Student: The target is histone acetyltransferase HPA2 from Myxococcaceae: MANTTLEKGNTDYAIIVADRGSELVGYICYGPTPMTEDTFDLYWIASAPEVRGQGVGAALVSAMEGDLRRRNGRLIRVETSATEAYGPTRGFYASMKYGEEARIRDFYKVGDDLIILTKRL

The starting design is an 85-residue minibinder: PPIRLRIGRNDPELLIRAMLQLLEAFYRAGEPISEFFSFRPPPPLPPPPRVPSKLTEEEFRAVREEMVAAYREYLDEDEVEAVLR

Folding the sequences together gives this model.
């Protein structure tokens, strides 16, 4: 949509759910980054353990990226942690071609850095 | 059954239901609840309550109640019932 009325709702978010009929087994939540032109944040993503290994996370990210490409999105930003606990999460984003853009040392606490990952559309 | 994707825009009931159903899925699987948030809530929603990495049944019920309470102003009574079902 070319109408700026939808951009006013862009302090708002979109959610894509993975729906197995009677239950939801995954979701991704994302929205525009304030004070930017066509930059978006990936806020939240999860998939149920029972569908692990079925590609649900990748499908959710790909659907978000497709939606954002249709909306002329330019840059997707993800914030995560550098600690070992988030290693699998970082690996997932790397498999989706997200790369480290910036790092802030000790951002969350001493020894726990913020990593900003990005993907350009 | 096949898994389908569907999108909601500005839909706090759908988002909160998804969060609660995934929390329950991790709890019932006996899996540690990994941080599955990237670190900012979507505006205008407040941040969700903290969720321990593993939950007892009592803690699970308390977290559900805290999530409904945290987002109550974005839901009407029918939506609260739907979210908790």

Where do they meet?

Tutor: The binder's first strand pairs with the target strand around I15 to D19. Its first helix covers target Y27 and A46 to P49, and a long loop runs past target W44 and E79. All structures and outcomes here are computed, not measured.

Student: What do S34T, R40L and P44G do to this parent?

Tutor: Predicted affinity increases, making this mutant the parent. R40 has salt bridges to target D41 and E79 but sits near the like-charged R77. Leucine instead rests against target D41 and Y43, possibly relieving repulsion, though the substitutions share the credit. T34 and G44 make no lasting contact.

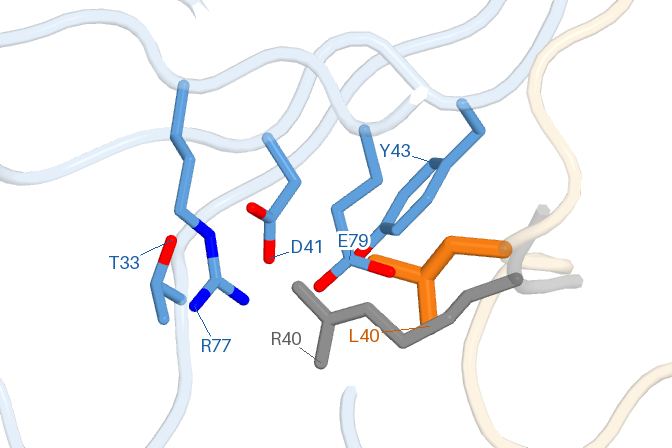
R40L near target D41, Y43, R77 and E79, with the old side chain gray, the new orange and target residues blue. Only one of the repeated predictions is pictured each time, with dashes for its possible hydrogen bonds; the description keeps to bonds found in a majority of the models.

Student: And R9Y, L40P and P41E?

Tutor: They are predicted to be harmless, and the parent stays. Binder Y9 trades a salt bridge with target D67 for a hydrogen bond, while P40 and E41 keep their predecessors' contacts.

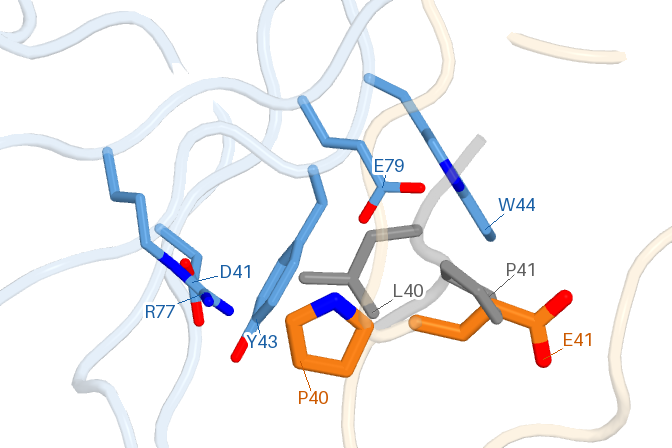
L40P and P41E near target D41, Y43 and W44.

Student: What about G8A, T34V, S38N and P43G?

Tutor: Computed binding hardly moves. Binder A8 retains the backbone pairing with target I15. N38 gives up serine's bonds to target Y43 and E79 but finds Y93, perhaps compensating.

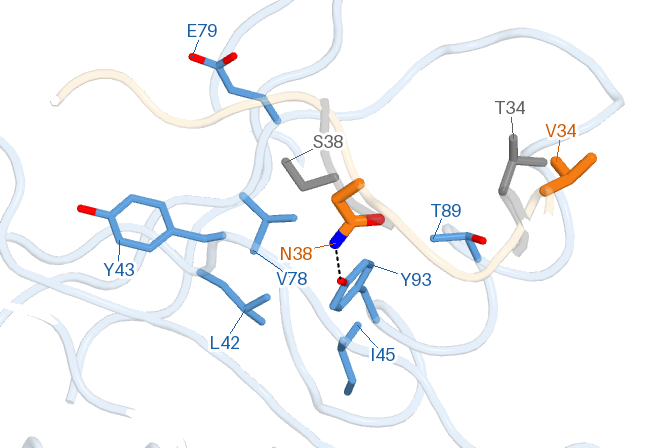
S38N and T34V near target Y43, E79 and Y93.

Student: G8L, S38T, G44S and Y74R?

Tutor: These are expected to reduce affinity. Binder T38 loses the bond to target E79, but so does the tolerated asparagine. L8 still pairs with target I15, yet nearby binder N10 and L14 lose contacts, so its bulk may disturb that region.

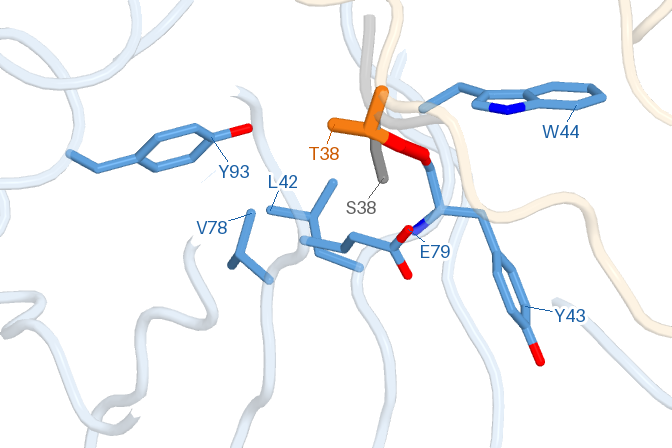
S38T near target Y43, W44 and E79.

Student: How do F37I and F39L fare?

Tutor: Predicted affinity is about the same. The binder's residue 37 moves from target W44 to Y86, and residue 39 leaves S81, Y86 and Y108. Neither ring appears essential.

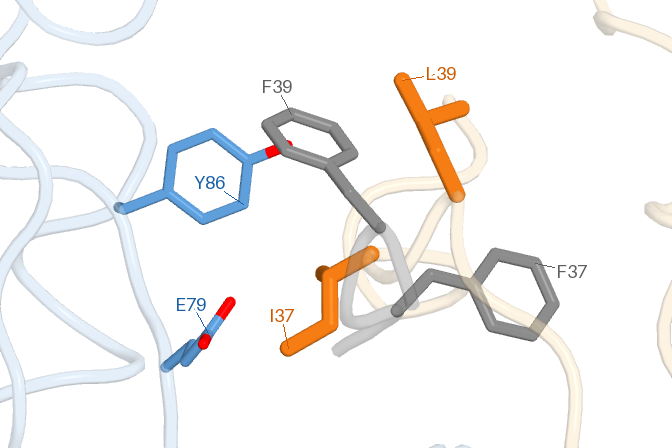
F39L and F37I near target E79 and Y86.

Student: N10S, L15V and F36M?

Tutor: Computed binding goes down. Binder V15 no longer reaches target Y27 and C29, and M36 touches A46 instead of I45 and F92. S10 keeps its backbone pairing with target Y13. Poorer hydrophobic filling is a plausible cause.

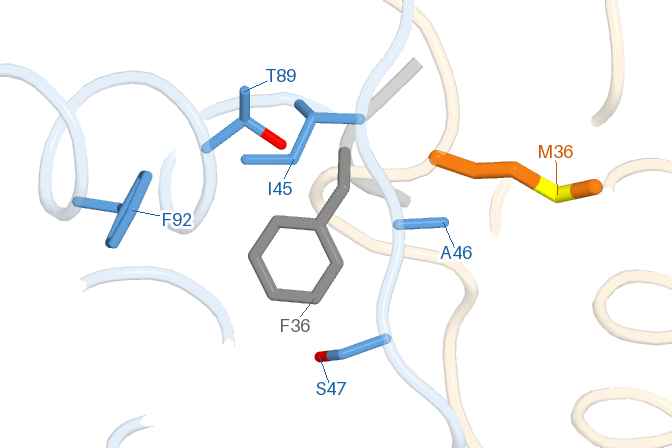
F36M near target I45, A46 and F92.

Student: What happens with L5I and R50Q?

Tutor: The pair is predicted to be harmful. Binder I5 keeps target A18 but swaps A59 for L60; its branching may fit less well between strand and helix. R50 only grazes target Y86, so Q50 has little to lose.

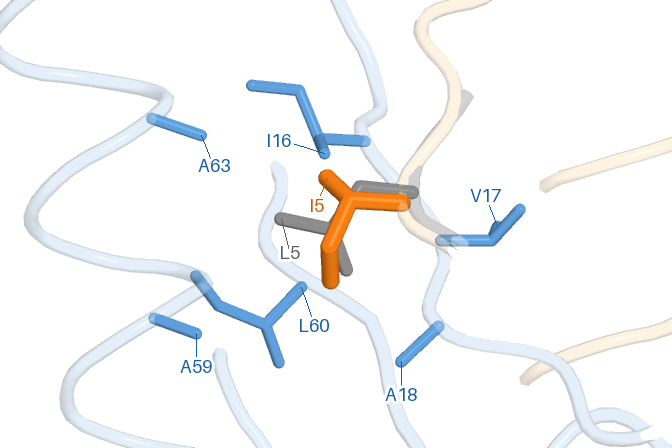
L5I near target A18, A59 and L60.

Student: And Q21S with E35Q?

Tutor: They are expected to enhance affinity, giving a new parent. Glutamate 35 merely brushes the target, whereas glutamine hydrogen-bonds to target Y27 and lies against A46. Binder S21 still touches target L24, without the former hydrogen bond. Binder R28 also gains salt bridges to target E23 and E50, which may contribute.

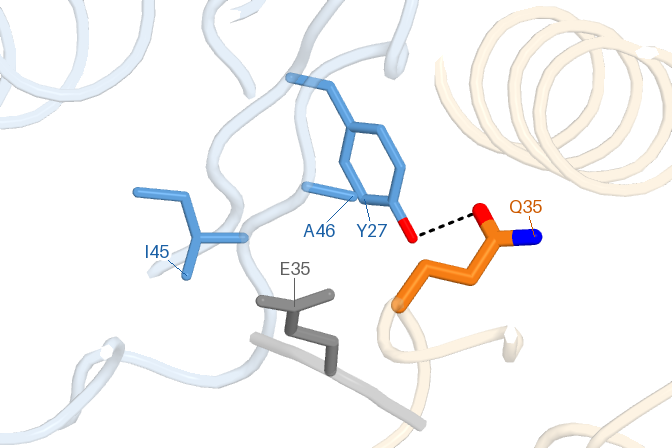
E35Q near target Y27, I45 and A46.

Student: D11N, S21E, Q35P and L40A?

Tutor: Predicted affinity decreases. Proline 35 cannot donate glutamine's hydrogen bond to target Y27, binder N11 loses a backbone bond to target Y13, and binder R28 parts from target E23. These losses may outweigh the bonds that binder E21 and A40 gain.

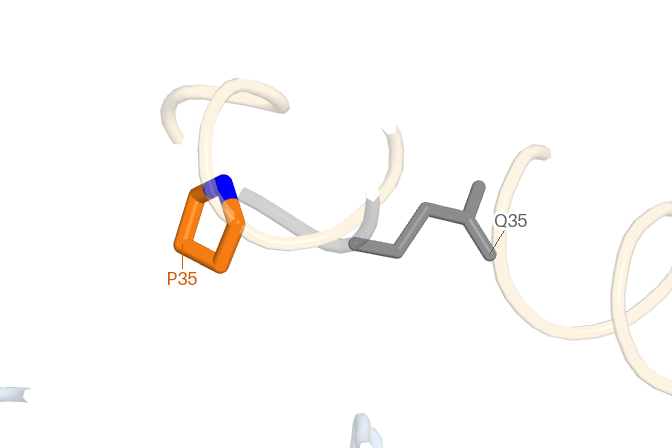
Q35P, with no target residue close enough to be drawn.

Student: What about P1E, N10G, F26S and F39G?

Tutor: Computed binding is essentially unchanged. Binder G10 still pairs with target Y13, which needs only backbone atoms, and E1 stays against target R20. Removing the rings weakens contact with target P49 and loses F107 and Y108, but new backbone bonds from binder P32 and T34 may compensate.

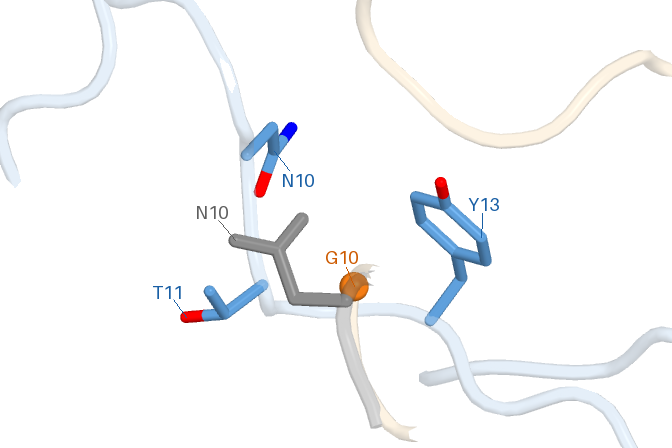
N10G near target N10, T11 and Y13.

Student: And P1E, Q35E, F39E and M67Q?

Tutor: Computed binding goes up, and this mutant becomes the parent. Binder E1 now forms a salt bridge with target R20, and the restored E35 forms one with R52. Binder E39 leaves target F107 and Y108 to pair backbones with E79, while Q67 makes no lasting contact. Matching charges probably helps, though no substitution is isolated.

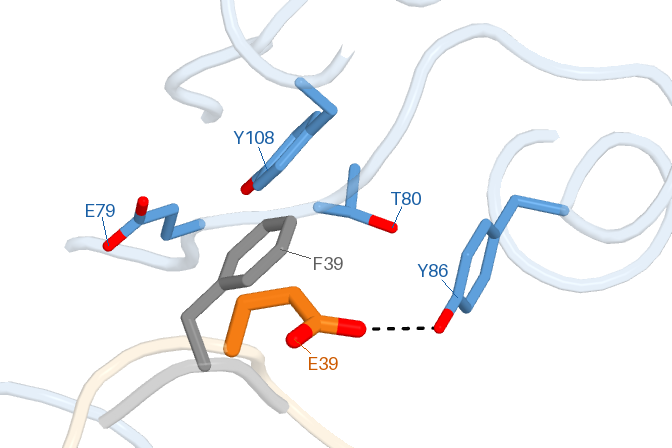
F39E near target E79, T80, Y86 and Y108.

Student: F26Y, P41E and E65A?

Tutor: They are predicted to be harmless, so the parent is kept. Binder Y26 stays against target P49 and hydrogen-bonds to the S47 backbone. The other positions scarcely meet the target.

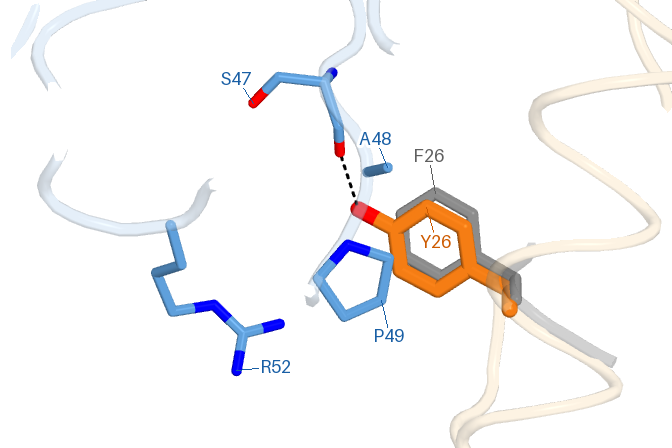
F26Y near target S47 and P49.

Student: R9K, L40S and L45P?

Tutor: This mutant is expected to reduce affinity. Binder K9 preserves the salt bridge to target D67. However, L40 now nestles among target D41, R77, V78 and E79, a site serine hardly fills, and binder P45 loses target Y13. Lost packing is the likelier cause.

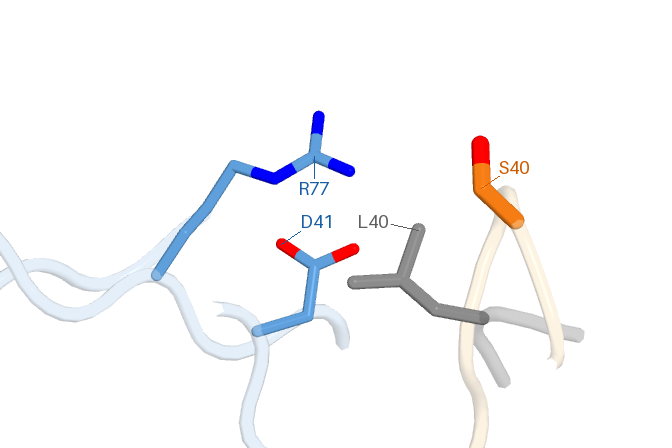
L40S near target D41 and R77.

Student: How about R4K, R6Q and L40I?

Tutor: Predicted affinity holds steady. Binder K4 and Q6 keep their backbone bonds to target D19 and V17, so R6's salt bridge to D19 seems dispensable. I40 remains against target E79.

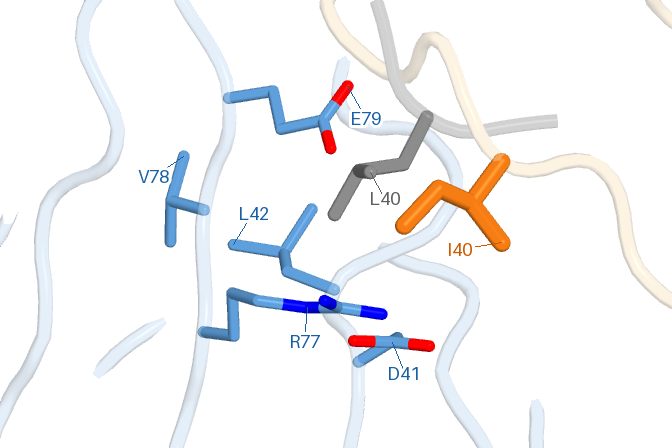
L40I near target D41, R77, V78 and E79.

Student: L5E, R9H, L14A and R17Q?

Tutor: Predicted affinity decreases sharply. Binder E5 loses target A18 and A59, putting charge in a hydrophobic spot. H9 loses the bridge to target D67, and binder A14 largely withdraws from target I15 and V17. Together they probably loosen the binder's hold on this strand.

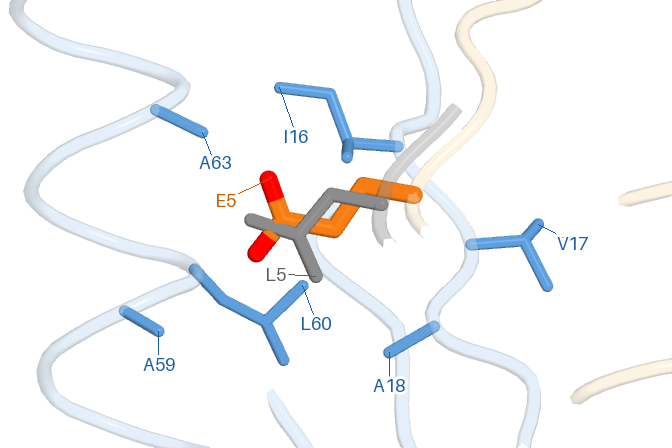
L5E near target I16, A18 and A59.

Student: E57D and E73Q?

Tutor: Computed binding stays level. Both lie in the binder's second helix. Residue 57 makes no lasting contact, and Q73 lets go of target K8, apparently a peripheral partner.

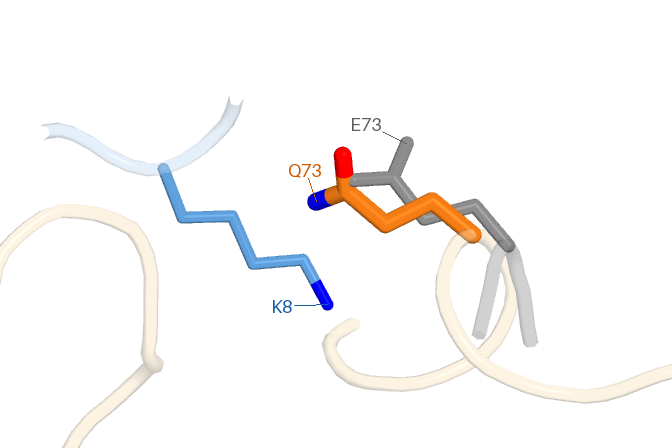
E73Q near target K8.

Student: What do R9F, P12M and L40K do?

Tutor: They are predicted to be harmful. Binder F9 touches target A14 but, unlike the tolerated tyrosine, cannot hydrogen-bond to D67. Binder K40 bridges to target D41 while bringing positive charge back beside R77. Either could be responsible.

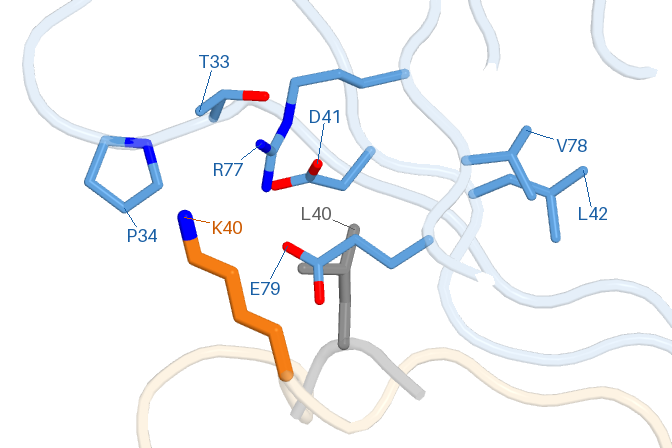
L40K near target D41, R77 and E79.

Student: And D11V, M19F and F26I?

Tutor: Computed binding goes down steeply. Binder V11 touches target Y13, A14 and I15 but loses the backbone bond to Y13, and binder R9 parts from target D67. F19 loses target W44, and I26 loses S47 and P49. Since serine is tolerated at 26, the loss there alone seems an insufficient explanation.

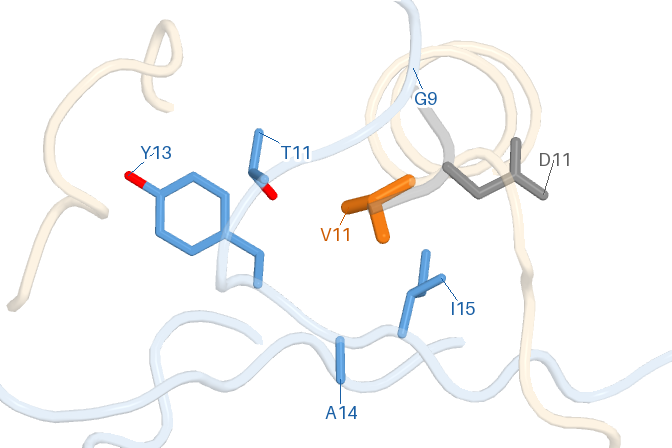
D11V near target Y13, A14 and I15.

Student: Which design comes out best overall?

Tutor: The current parent, with far higher predicted affinity than the start and a confidently modelled interface. It carries P1E, Q21S, S34T, F39E, R40L, P44G and M67Q: EPIRLRIGRNDPELLIRAMLSLLEAFYRAGEPITEFFSELPPPGLPPPPRVPSKLTEEEFRAVREEQVAAYREYLDEDEVEAVLR

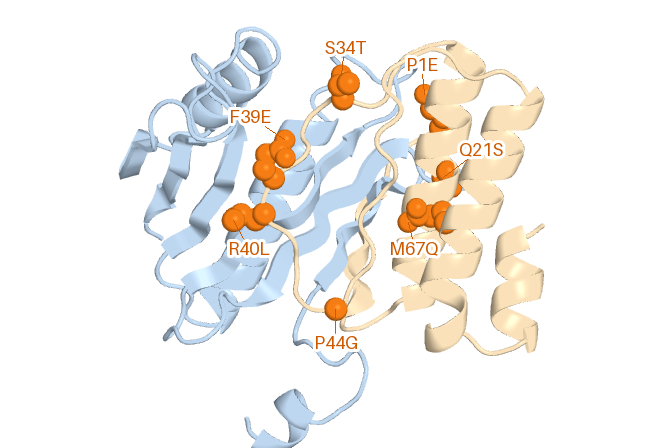
The final complex, with the target pale blue, the binder pale orange and side chains that differ from the start as orange spheres.

Student: What does this target want from a binder?

Tutor: The predictions favor backbone pairing from binder residues 4 to 10 along target Y13 to D19, supported by hydrophobic side chains: binder L5 against target A18 and A59, L14 and L15 over I15, L22 on Y27, and M19 by W44. In the loop, they favor binder F36 near target I45, and an uncharged residue such as leucine or isoleucine at 40.

At the edges, they favor binder glutamates 1 and 35 facing target R20 and R52, binder R28 facing target E23 and E50, and a partner for target D67 at position 9. Binder position 39 needs no ring.

They disfavor mutants with charge or altered branching at binder position 5, bulk at 8, shortened side chains at 14 and 15, a replacement for D11, or alanine, serine or positive charge at 40. Since these substitutions come in groups, each preference is an inference.